# Reading a helical minibinder on a metallo-endopeptidase

## The surface being covered

The binder covers a patch of strands and loops where greasy side chains sit among charged and polar ones. The target is an ImmA/IrrE family metallo-endopeptidase from Brevibacillus borstelensis, possibly a single domain of it. The structures here are computed models, and whether a change strengthens, weakens or preserves binding is also a computed judgement, not a measurement.

Target sequence: MDLSFYKTSEVEEWLYDLYKANGIYHACDLDIDHIASIFNAVIVESKNCRSQVIFDDEFCMILLGEHLDNKTRREHFFHELCHPLMHVGNQNHLPRGLVDLQEIQAAQFQLYSSIPVYMIEELVEEVNSWSQFEHLLSEEFQLPLHLVKKRLEQIKNRVYDGFISGGWSHRTLSKPIFQYDWRFRYFYQ

Starting binder sequence: DLMEDIEELMEQLERLRKKVEEVAKKGSPSDKEELEEAMESVDEIANKAVELYEEVRKSGDDDDEEIKRMIKELFRPLAALYKRVKALMARA

Predicted structure:
Amino acid sequence: MDLSFYKTSEVEEWLYDLYKANGIYHACDLDIDHIASIFNAVIVESKNCRSQVIFDDEFCMILLGEHLDNKTRREHFFHELCHPLMHVGNQNHLPRGLVDLQEIQAAQFQLYSSIPVYMIEELVEEVNSWSQFEHLLSEEFQLPLHLVKKRLEQIKNRVYDGFISGGWSHRTLSKPIFQYDWRFRYFYQ
Amino acid sequence: DLMEDIEELMEQLERLRKKVEEVAKKGSPSDKEELEEAMESVDEIANKAVELYEEVRKSGDDDDEEIKRMIKELFRPLAALYKRVKALMARA
């Protein structure tokens, strides 16, 4: 797989610049407490099996279920992280149709933030098969295999799209939907 | 669900109270005033949370936007306290 055809989205460029500015270069650097602190968020444990985030323009508290195994806990963290960054209001109080749209955006952000494309190029060289690659990423990133499969499918599609377009980006002239940063009150149109 | 949110707030306050007590047992004298202030803040938030709990329980209204806002206003100082306490725990 030739990652040179992968065109990063604008939200990925922003996120990866922020990660690198904070010393996050390799999978082992994806410490969720460190990432939370970058975004002025606090992680706490909850008896509730459903993880959630409670936030406004001044604070963010990410509540993770206390009985989750480490891989599932990390998956939940990256899922909840997007809400204060990309959405207005508390997800629990929104109309169901709007909640469904925000969950789609959260799923995309979850993939970008949990498995950064710049961390995987050297790992591709260590394996002989796609299945071995999926397993390697699950262990290197400490994430459930199903999440790794989703990210790799997304990456494959982006590499293919970059290849057939001859360098033409799918990020054409549309403004990115993830420009909101609640710490700086920045809105995308 | 307002009652679930207030119950979560109360649970987190109790967890934070226990963390403050643990840090106080290990604590250097220089942290004593900050830990006492943290415990007072926990108690203040807890008192307000109990008042909201009773208000929601008596009214039966689980969809009051003003109460939703008041609950978030209590989570805000709780989050700040967690950050302060975690910083004290980490300086070992």
């Amino acid at each position: 797989m030739d990652l040179s055809f992968y065109k990063t989205s604008e939200v990925e460029e922003w996120l990866y610049d922020l990660y690198k500015a904070n010393g996050i270069y390799h999978a082992c650097d994806l410490d969720i407490d460190h990432i939370a602190s970058i975004f002025n968020a606090v992680i706490v444990e909850s008896k509730n099996c459903r993880s959630q985030v409670i936030f406004d323009d001044e604070f963010c508290m990410i509540l993770l279920g206390e009985h989750l195994d480490n891989k599932t806990r990390r998956e939940h963290f990256f899922h909840e992280l997007c809400h204060p960054l990309m959405h207005v209001g508390n997800q629990n109080h929104l109309p169901r149709g709007l909640v469904d749209l925000q969950e789609i955006q959260a799923a995309q952000f979850q993939l970008y933030s949990s498995i950064p494309v710049y961390m995987i190029e050297e790992l591709v060289e260590e394996v002989n098969s796609w299945s071995q690659f999926e397993h390697l990423l699950s262990e290197e990133f400490q994430l459930p295999l199903h999440l790794v499969k989703k990210r790799l499918e997304q990456i494959k599609n982006r590499v293919y799209d970059g290849f057939i377009s001859g360098g033409w980006s799918h990020r054409t002239l549309s403004k990115p939907i993830f420009q909101y940063d609640w710490r700086f009150r920045y809105f995308y149109q | 669900d307002l009652m679930e949110d207030i119950e979560e707030l109360m649970e987190q306050l109790e967890r934070l109270r226990k963390k403050v007590e643990e840090v106080a047992k290990k604590g250097s004298p220089s942290d004593k005033e900050e830990l006492e202030e943290a415990m007072e803040s926990v108690d203040e938030i807890a008192n307000k949370a109990v008042e909201l709990y009773e208000e929601v329980r008596k009214s039966g209204d689980d969809d009051d936007e003003e109460i939703k806002r008041m609950i978030k206003e209590l989570f805000r100082p709780l989050a700040a306290l967690y950050k302060r306490v975690k910083a004290l725990m980490a300086r070992a």

The target offers hydrophobic V42, V44, I54, F59, M61 and L63, acidic D56, E58 and E66, and basic K47. The binder is a 92-residue minibinder that meets them with helices 1 and 3. From helix 1, E8, E11, Q12 and R15 reach S46, K47, E45 and E66. From helix 3, F75, L78, A79 and Y82 cover the greasy residues, R76 pairs with D56 and E58, and K72, K83 and K86 bond to the target's backbone. This starting design is the first template.

## Helix 1 and the middle of helix 3

Does changing D to Y at position 5, R to L at position 15 and F to K at position 75 reduce binding to the target? In the template, D5 has no steady contact, R15 forms a salt bridge with the target's E66, and F75 packs against I54, F59 and M61.

Result: Yes, it is predicted to reduce it, and by a large margin. The template stays as it is. The model settles on no dependable placement for this variant, so there are no new contacts to read. One likely factor is K75, which would bring a charge to a greasy patch.

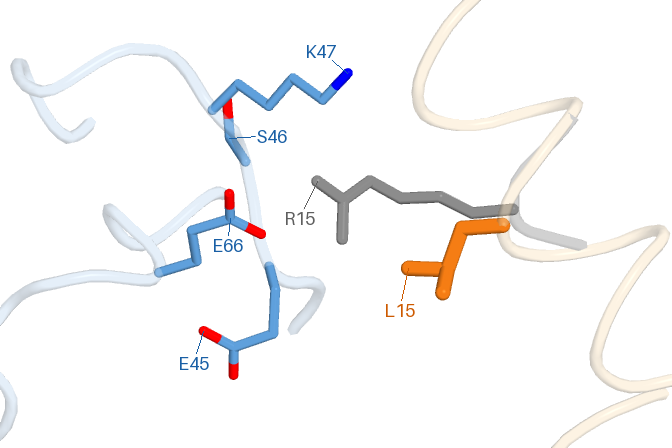
R to L at position 15, laid onto the earlier design's pose, with the old side chain gray, the new one orange and target residues E45, S46, K47 and E66 blue. These views use one predicted model apiece and draw its polar contacts as dashes; some don't hold up in repeat predictions, and the text doesn't count them.

Say whether Q to R at position 12 with R to Y at position 15 raises binding. Q12 packs on the target's V44 and L63 and hydrogen-bonds to the backbone of E45; R15 pairs with E66.

Result: It doesn't; the variant is predicted to bind far worse, and the template is kept. Again the modelled placement is too uncertain to show what R12 and Y15 touch. Y15 has no positive charge to offer E66, which may be part of the reason.

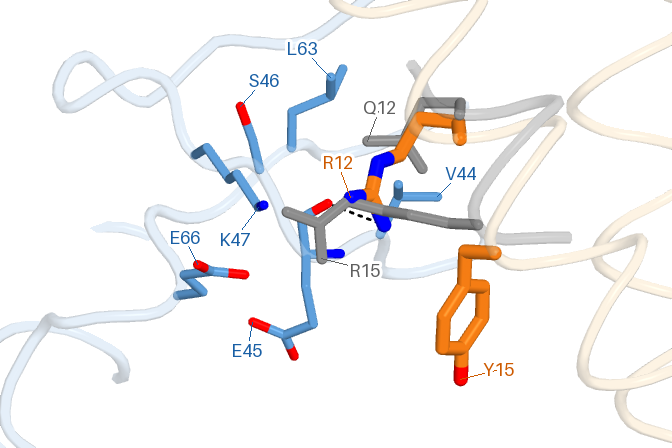
Q to R at position 12 and R to Y at position 15, near target residues V44, E45, S46, K47, L63 and E66.

Would Q to M at position 12, F to H at position 75 and R to F at position 76 help or hurt the interaction with the target? Q12 and F75 have the contacts already described. R76 forms salt bridges with the target's D56 and E58 and packs on E58 and F59.

Result: Hurt, and badly, according to the prediction. The template is unchanged. No trustworthy pose emerges, so the three changes can't be told apart. F76 carries no charge to answer D56 and E58, a plausible contributor.

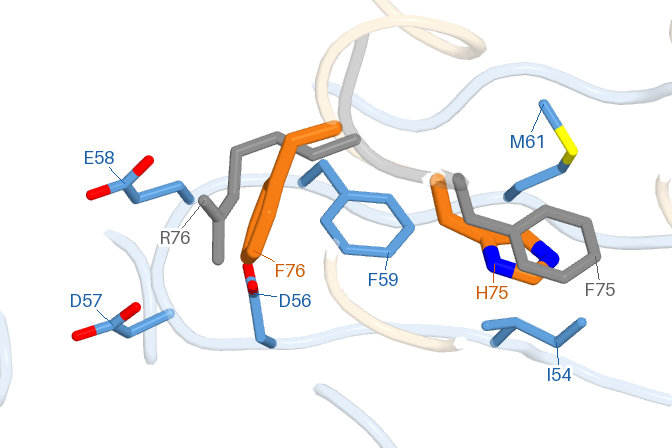
R to F at position 76 and F to H at position 75, laid onto the earlier design's pose, near target residues I54, D56, D57, E58, F59 and M61.

## Along helix 3

Does K to Q at position 72 with K to W at position 83 reduce binding to the target? K72 hydrogen-bonds to the backbone of the target's F55. K83 bonds to N40, both side chain and backbone, and packs on N40 and V42.

Result: Yes, the predicted loss is large, and the variant is set aside. Q72 makes only faint contact with I54, F55, D56 and F59. W83 packs on S37, A41 and V42, while the neighbouring K86 loses its hold on V42 and on the backbone of I43. The likely reason is that W83's added packing doesn't repay the lost polar bonds.

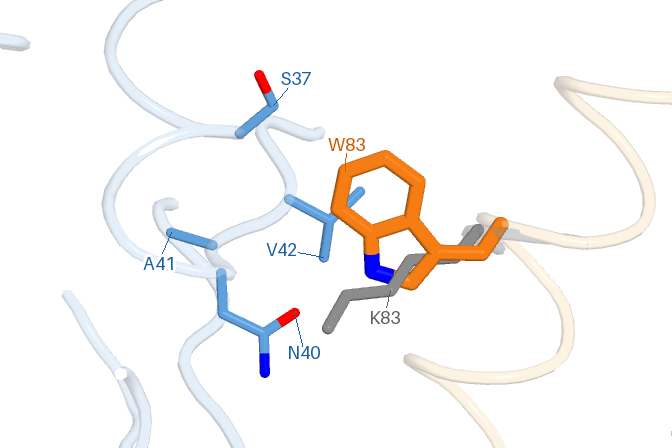
K to W at position 83, near target residues S37, N40, A41 and V42.

Say whether N to D at position 47 with A to T at position 79 raises binding. N47, on helix 2, has no steady contact; A79 packs on the target's F59.

Result: It does, by a clear step in the prediction, and both changes enter the template. D47 still touches nothing steadily. T79 packs on V42 as well as F59, perhaps because it is larger than alanine. Elsewhere, E11 exchanges its salt bridge with K47 for a hydrogen bond to that residue's backbone, and K86 no longer packs on V42.

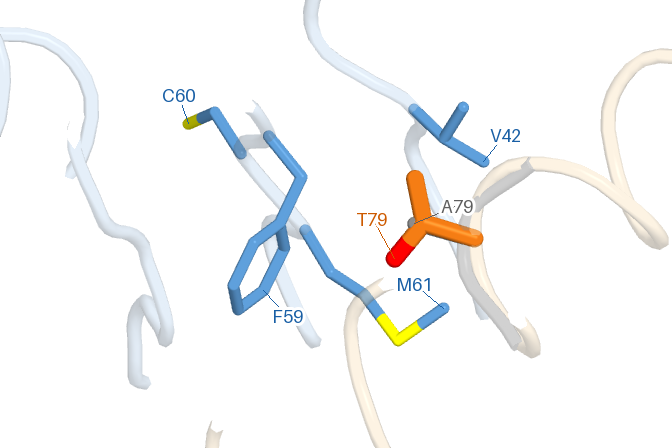
A to T at position 79, near target residues V42, F59, C60 and M61.

Would D to P at position 62, E to K at position 66 and K to M at position 72 help or hurt the interaction with the target? The binder's own D62 and E66 have no steady contact; K72 bonds to the backbone of the target's F55.

Result: Hurt, with a large predicted drop, so none of the three is kept. M72 packs on F59, but the whole pose shifts. E8 leaves L63 for S46 and the backbone of K47, while E11 regains its salt bridge with K47 but loses its backbone bond and packing there. P62 may disturb the loop, since proline restricts the chain, though the variant doesn't isolate it.

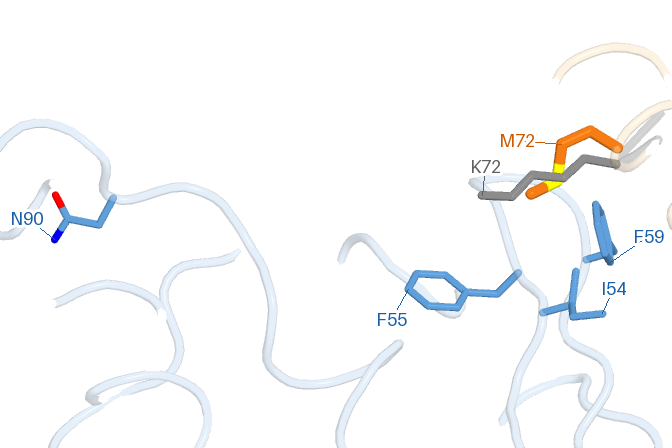
K to M at position 72, near target residues I54, F55, F59 and N90.

## Polar contacts of helix 1 and their neighbours

Does E to Q at position 11 with Q to E at position 12 reduce binding to the target? In the template, E11 packs on K47 and bonds to its backbone; Q12 packs on V44 and L63 and bonds to the backbone of E45.

Result: Yes, it is predicted to reduce it greatly, and the template stands. The model can't place the variant reliably. E12 would bring a negative charge near the target's E45, which may be unfavorable.

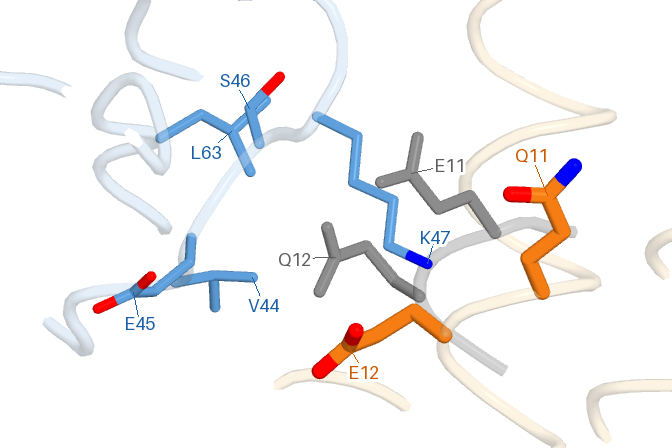
Q to E at position 12 and E to Q at position 11, near target residues V44, E45, S46, K47 and L63.

Say whether M to Q at position 10, D to E at position 63 and K to H at position 68 raises binding. M10 and D63 have no steady contact, and K68 only grazes the target's N92.

Result: It doesn't; predicted binding is flat, and the changes are not carried forward. None of the new residues touches the target steadily, which fits a result with so little movement.

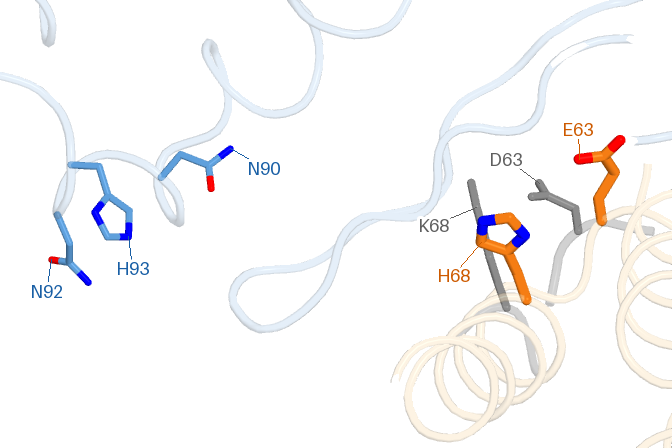
K to H at position 68 and D to E at position 63, near target residues N90, N92 and H93.

Would E to Q at position 11 with R to H at position 76 help or hurt the interaction with the target? E11 holds K47, and R76 holds D56, E58 and F59.

Result: Hurt, severely, in the prediction; the template remains. With no reliable pose, new contacts can't be named. Histidine is usually much less positively charged than arginine, so it may answer D56 and E58 more weakly.

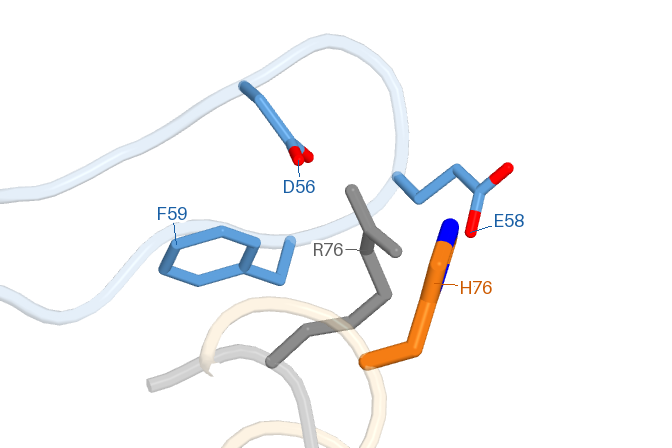
R to H at position 76, laid onto the earlier design's pose, near target residues D56, E58 and F59.

Does R to N at position 15 with R to H at position 76 reduce binding to the target? R15 now bonds to the backbone of E45 as well as pairing with the target's E66; R76 is as before.

Result: Yes, again by a wide predicted margin, and neither change is adopted. The variant's placement is unclear. N15 is neutral, so the pairing with E66 is probably lost, but its share can't be separated from that of H76.

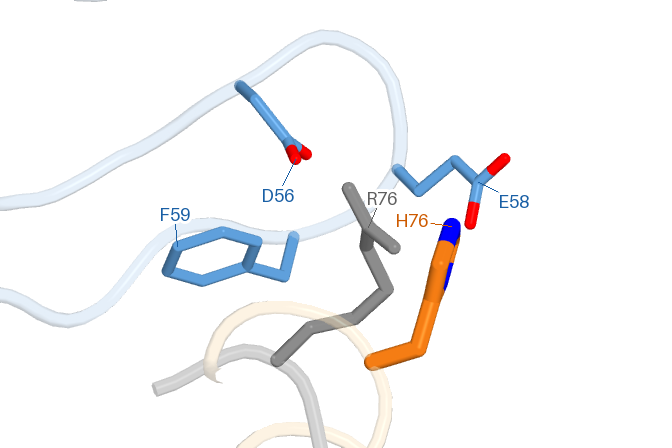
R to H at position 76 alongside R to N at position 15, laid onto the earlier design's pose, near target residues D56, E58 and F59.

Say whether E to D at position 11 with F to H at position 75 raises binding. E11 packs on K47 and bonds to its backbone; F75 packs on I54, F59 and M61.

Result: It doesn't; it is predicted to lower it sharply, and the template holds. No settled pose is available. D11 keeps the charge but is shorter, and H75 is more polar than phenylalanine; either might matter.

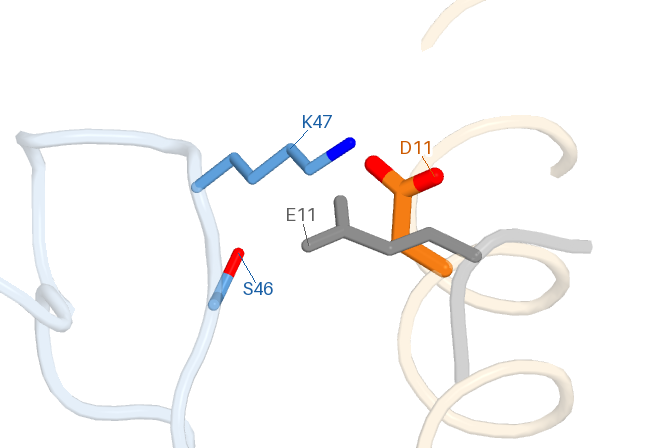
E to D at position 11, laid onto the earlier design's pose, near target residues S46 and K47.

## The greasy patch under helix 3

Would E to Q at position 37, K to M at position 72 and Y to T at position 82 help or hurt the interaction with the target? E37 has no steady contact, K72 bonds to the backbone of F55, and Y82 packs on V44 and M61.

Result: Help, by a clear predicted margin, and all three changes join the template. M72 packs on I54 and F59, a sensible match for an uncharged, greasy side chain. T82 only brushes V42, V44 and M61, and Q37 stays clear of the target. K86 packs on V42 again, while T79 gives that contact up.

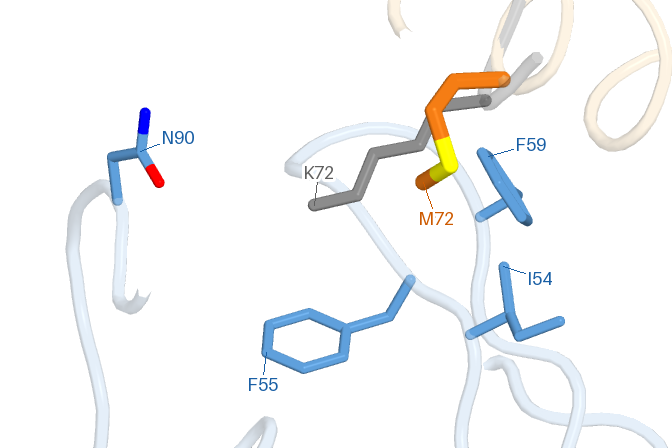
K to M at position 72, near target residues I54, F55, F59 and N90.

Does E to R at position 11, F to W at position 75 and T to I at position 79 reduce binding to the target? E11 holds K47, F75 covers I54, F59 and M61, and T79 packs on F59.

Result: Yes, the predicted fall is large, and the template is retained. R11 has no steady contact, plausibly because it and K47 are both positive. W75 keeps I54 and M61 but loses F59. I79 packs on F59, C60 and M61, and T82 gains M61, yet R76 lets go of E58 and L78 of M61.

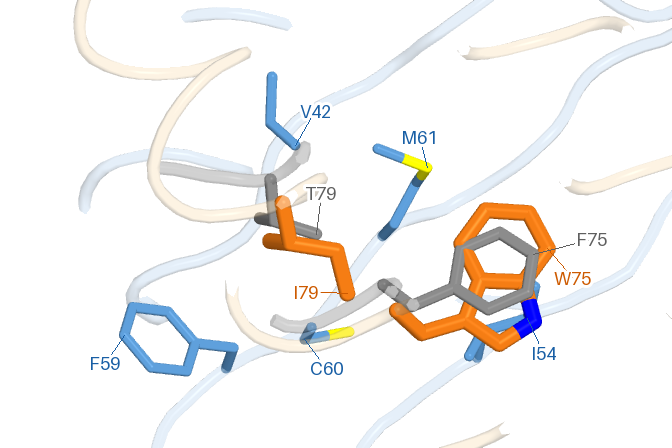
T to I at position 79 and F to W at position 75, near target residues V42, I54, F59, C60 and M61.

## Away from the contact, and back to helix 1

Say whether D to G at position 43 with A to Q at position 92 raises binding. D43 lies on helix 2 and A92 ends the chain; neither has steady contact.

Result: It doesn't; it is predicted to lower it, plainly though not drastically, and the template is kept. The new residues touch nothing either, so contacts don't explain the drop. Glycine can loosen a helix, which is one possibility.

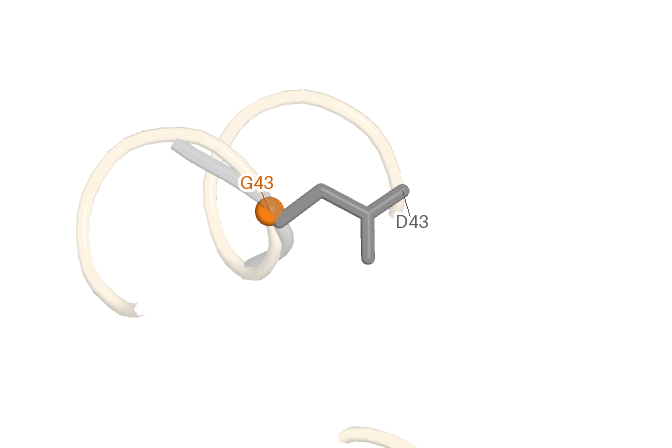
D to G at position 43, where no target residue is close enough to be drawn.

Would E to M at position 8 with Q to V at position 12 help or hurt the interaction with the target? E8 bonds to S46 and packs on L63; Q12 packs on V44 and L63 and bonds to the backbone of E45.

Result: Hurt, by a plain predicted margin, so the template does not change. M8 packs on Q52, I54 and L63, and V12 on V44 and M61. E11 turns to S46, and K86 gains a salt bridge with D33. Neither M8 nor V12 can replace the lost side-chain hydrogen bonds, which probably outweighs the extra packing.

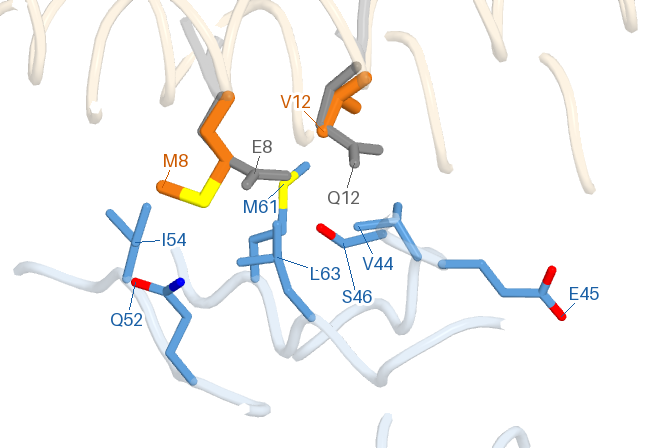
Q to V at position 12 and E to M at position 8, near target residues V44, E45, S46, Q52, I54, M61 and L63.

## What this target wants from a binder

The overall best is the template carrying D47, T79, Q37, M72 and T82, predicted to bind far better than the starting design.

Final binder sequence: DLMEDIEELMEQLERLRKKVEEVAKKGSPSDKEELEQAMESVDEIADKAVELYEEVRKSGDDDDEEIKRMIMELFRPLTALTKRVKALMARA

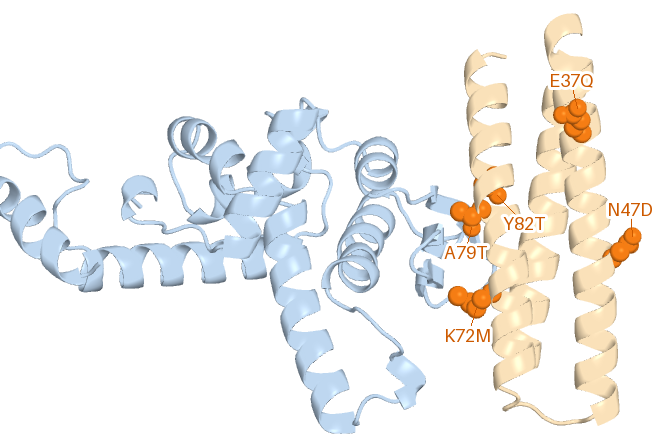
The whole final complex, with the target pale blue, the binder pale orange and the side chains that differ from the start shown as orange spheres.

The predictions favor a greasy core with polar anchors around it. On helix 3, F75 covers I54, F59 and M61; lysine, histidine and tryptophan there all appear in losing variants, though always with other changes. M72 suits I54 and F59 in the best design, but it also appears in a losing variant, so its surroundings matter. Small T79 is favored over alanine, with N47D changed alongside it; T82 is accepted, though its own effect is unknown.

The charged positions call for matching partners: R76 for D56 and E58, R15 for E66, and E11 for K47. Q12 and E8 seem best left able to both hydrogen-bond and pack, and K83 able to bond to N40. Replacements at these positions all fall in losing variants, but never alone, so the evidence is suggestive rather than separate for each.

What to avoid, then, is charge against the greasy patch, lost or reversed charge at the salt bridges, and extra packing bought with polar bonds. Positions far from the target deserve care too, since changes there can still lower predicted binding.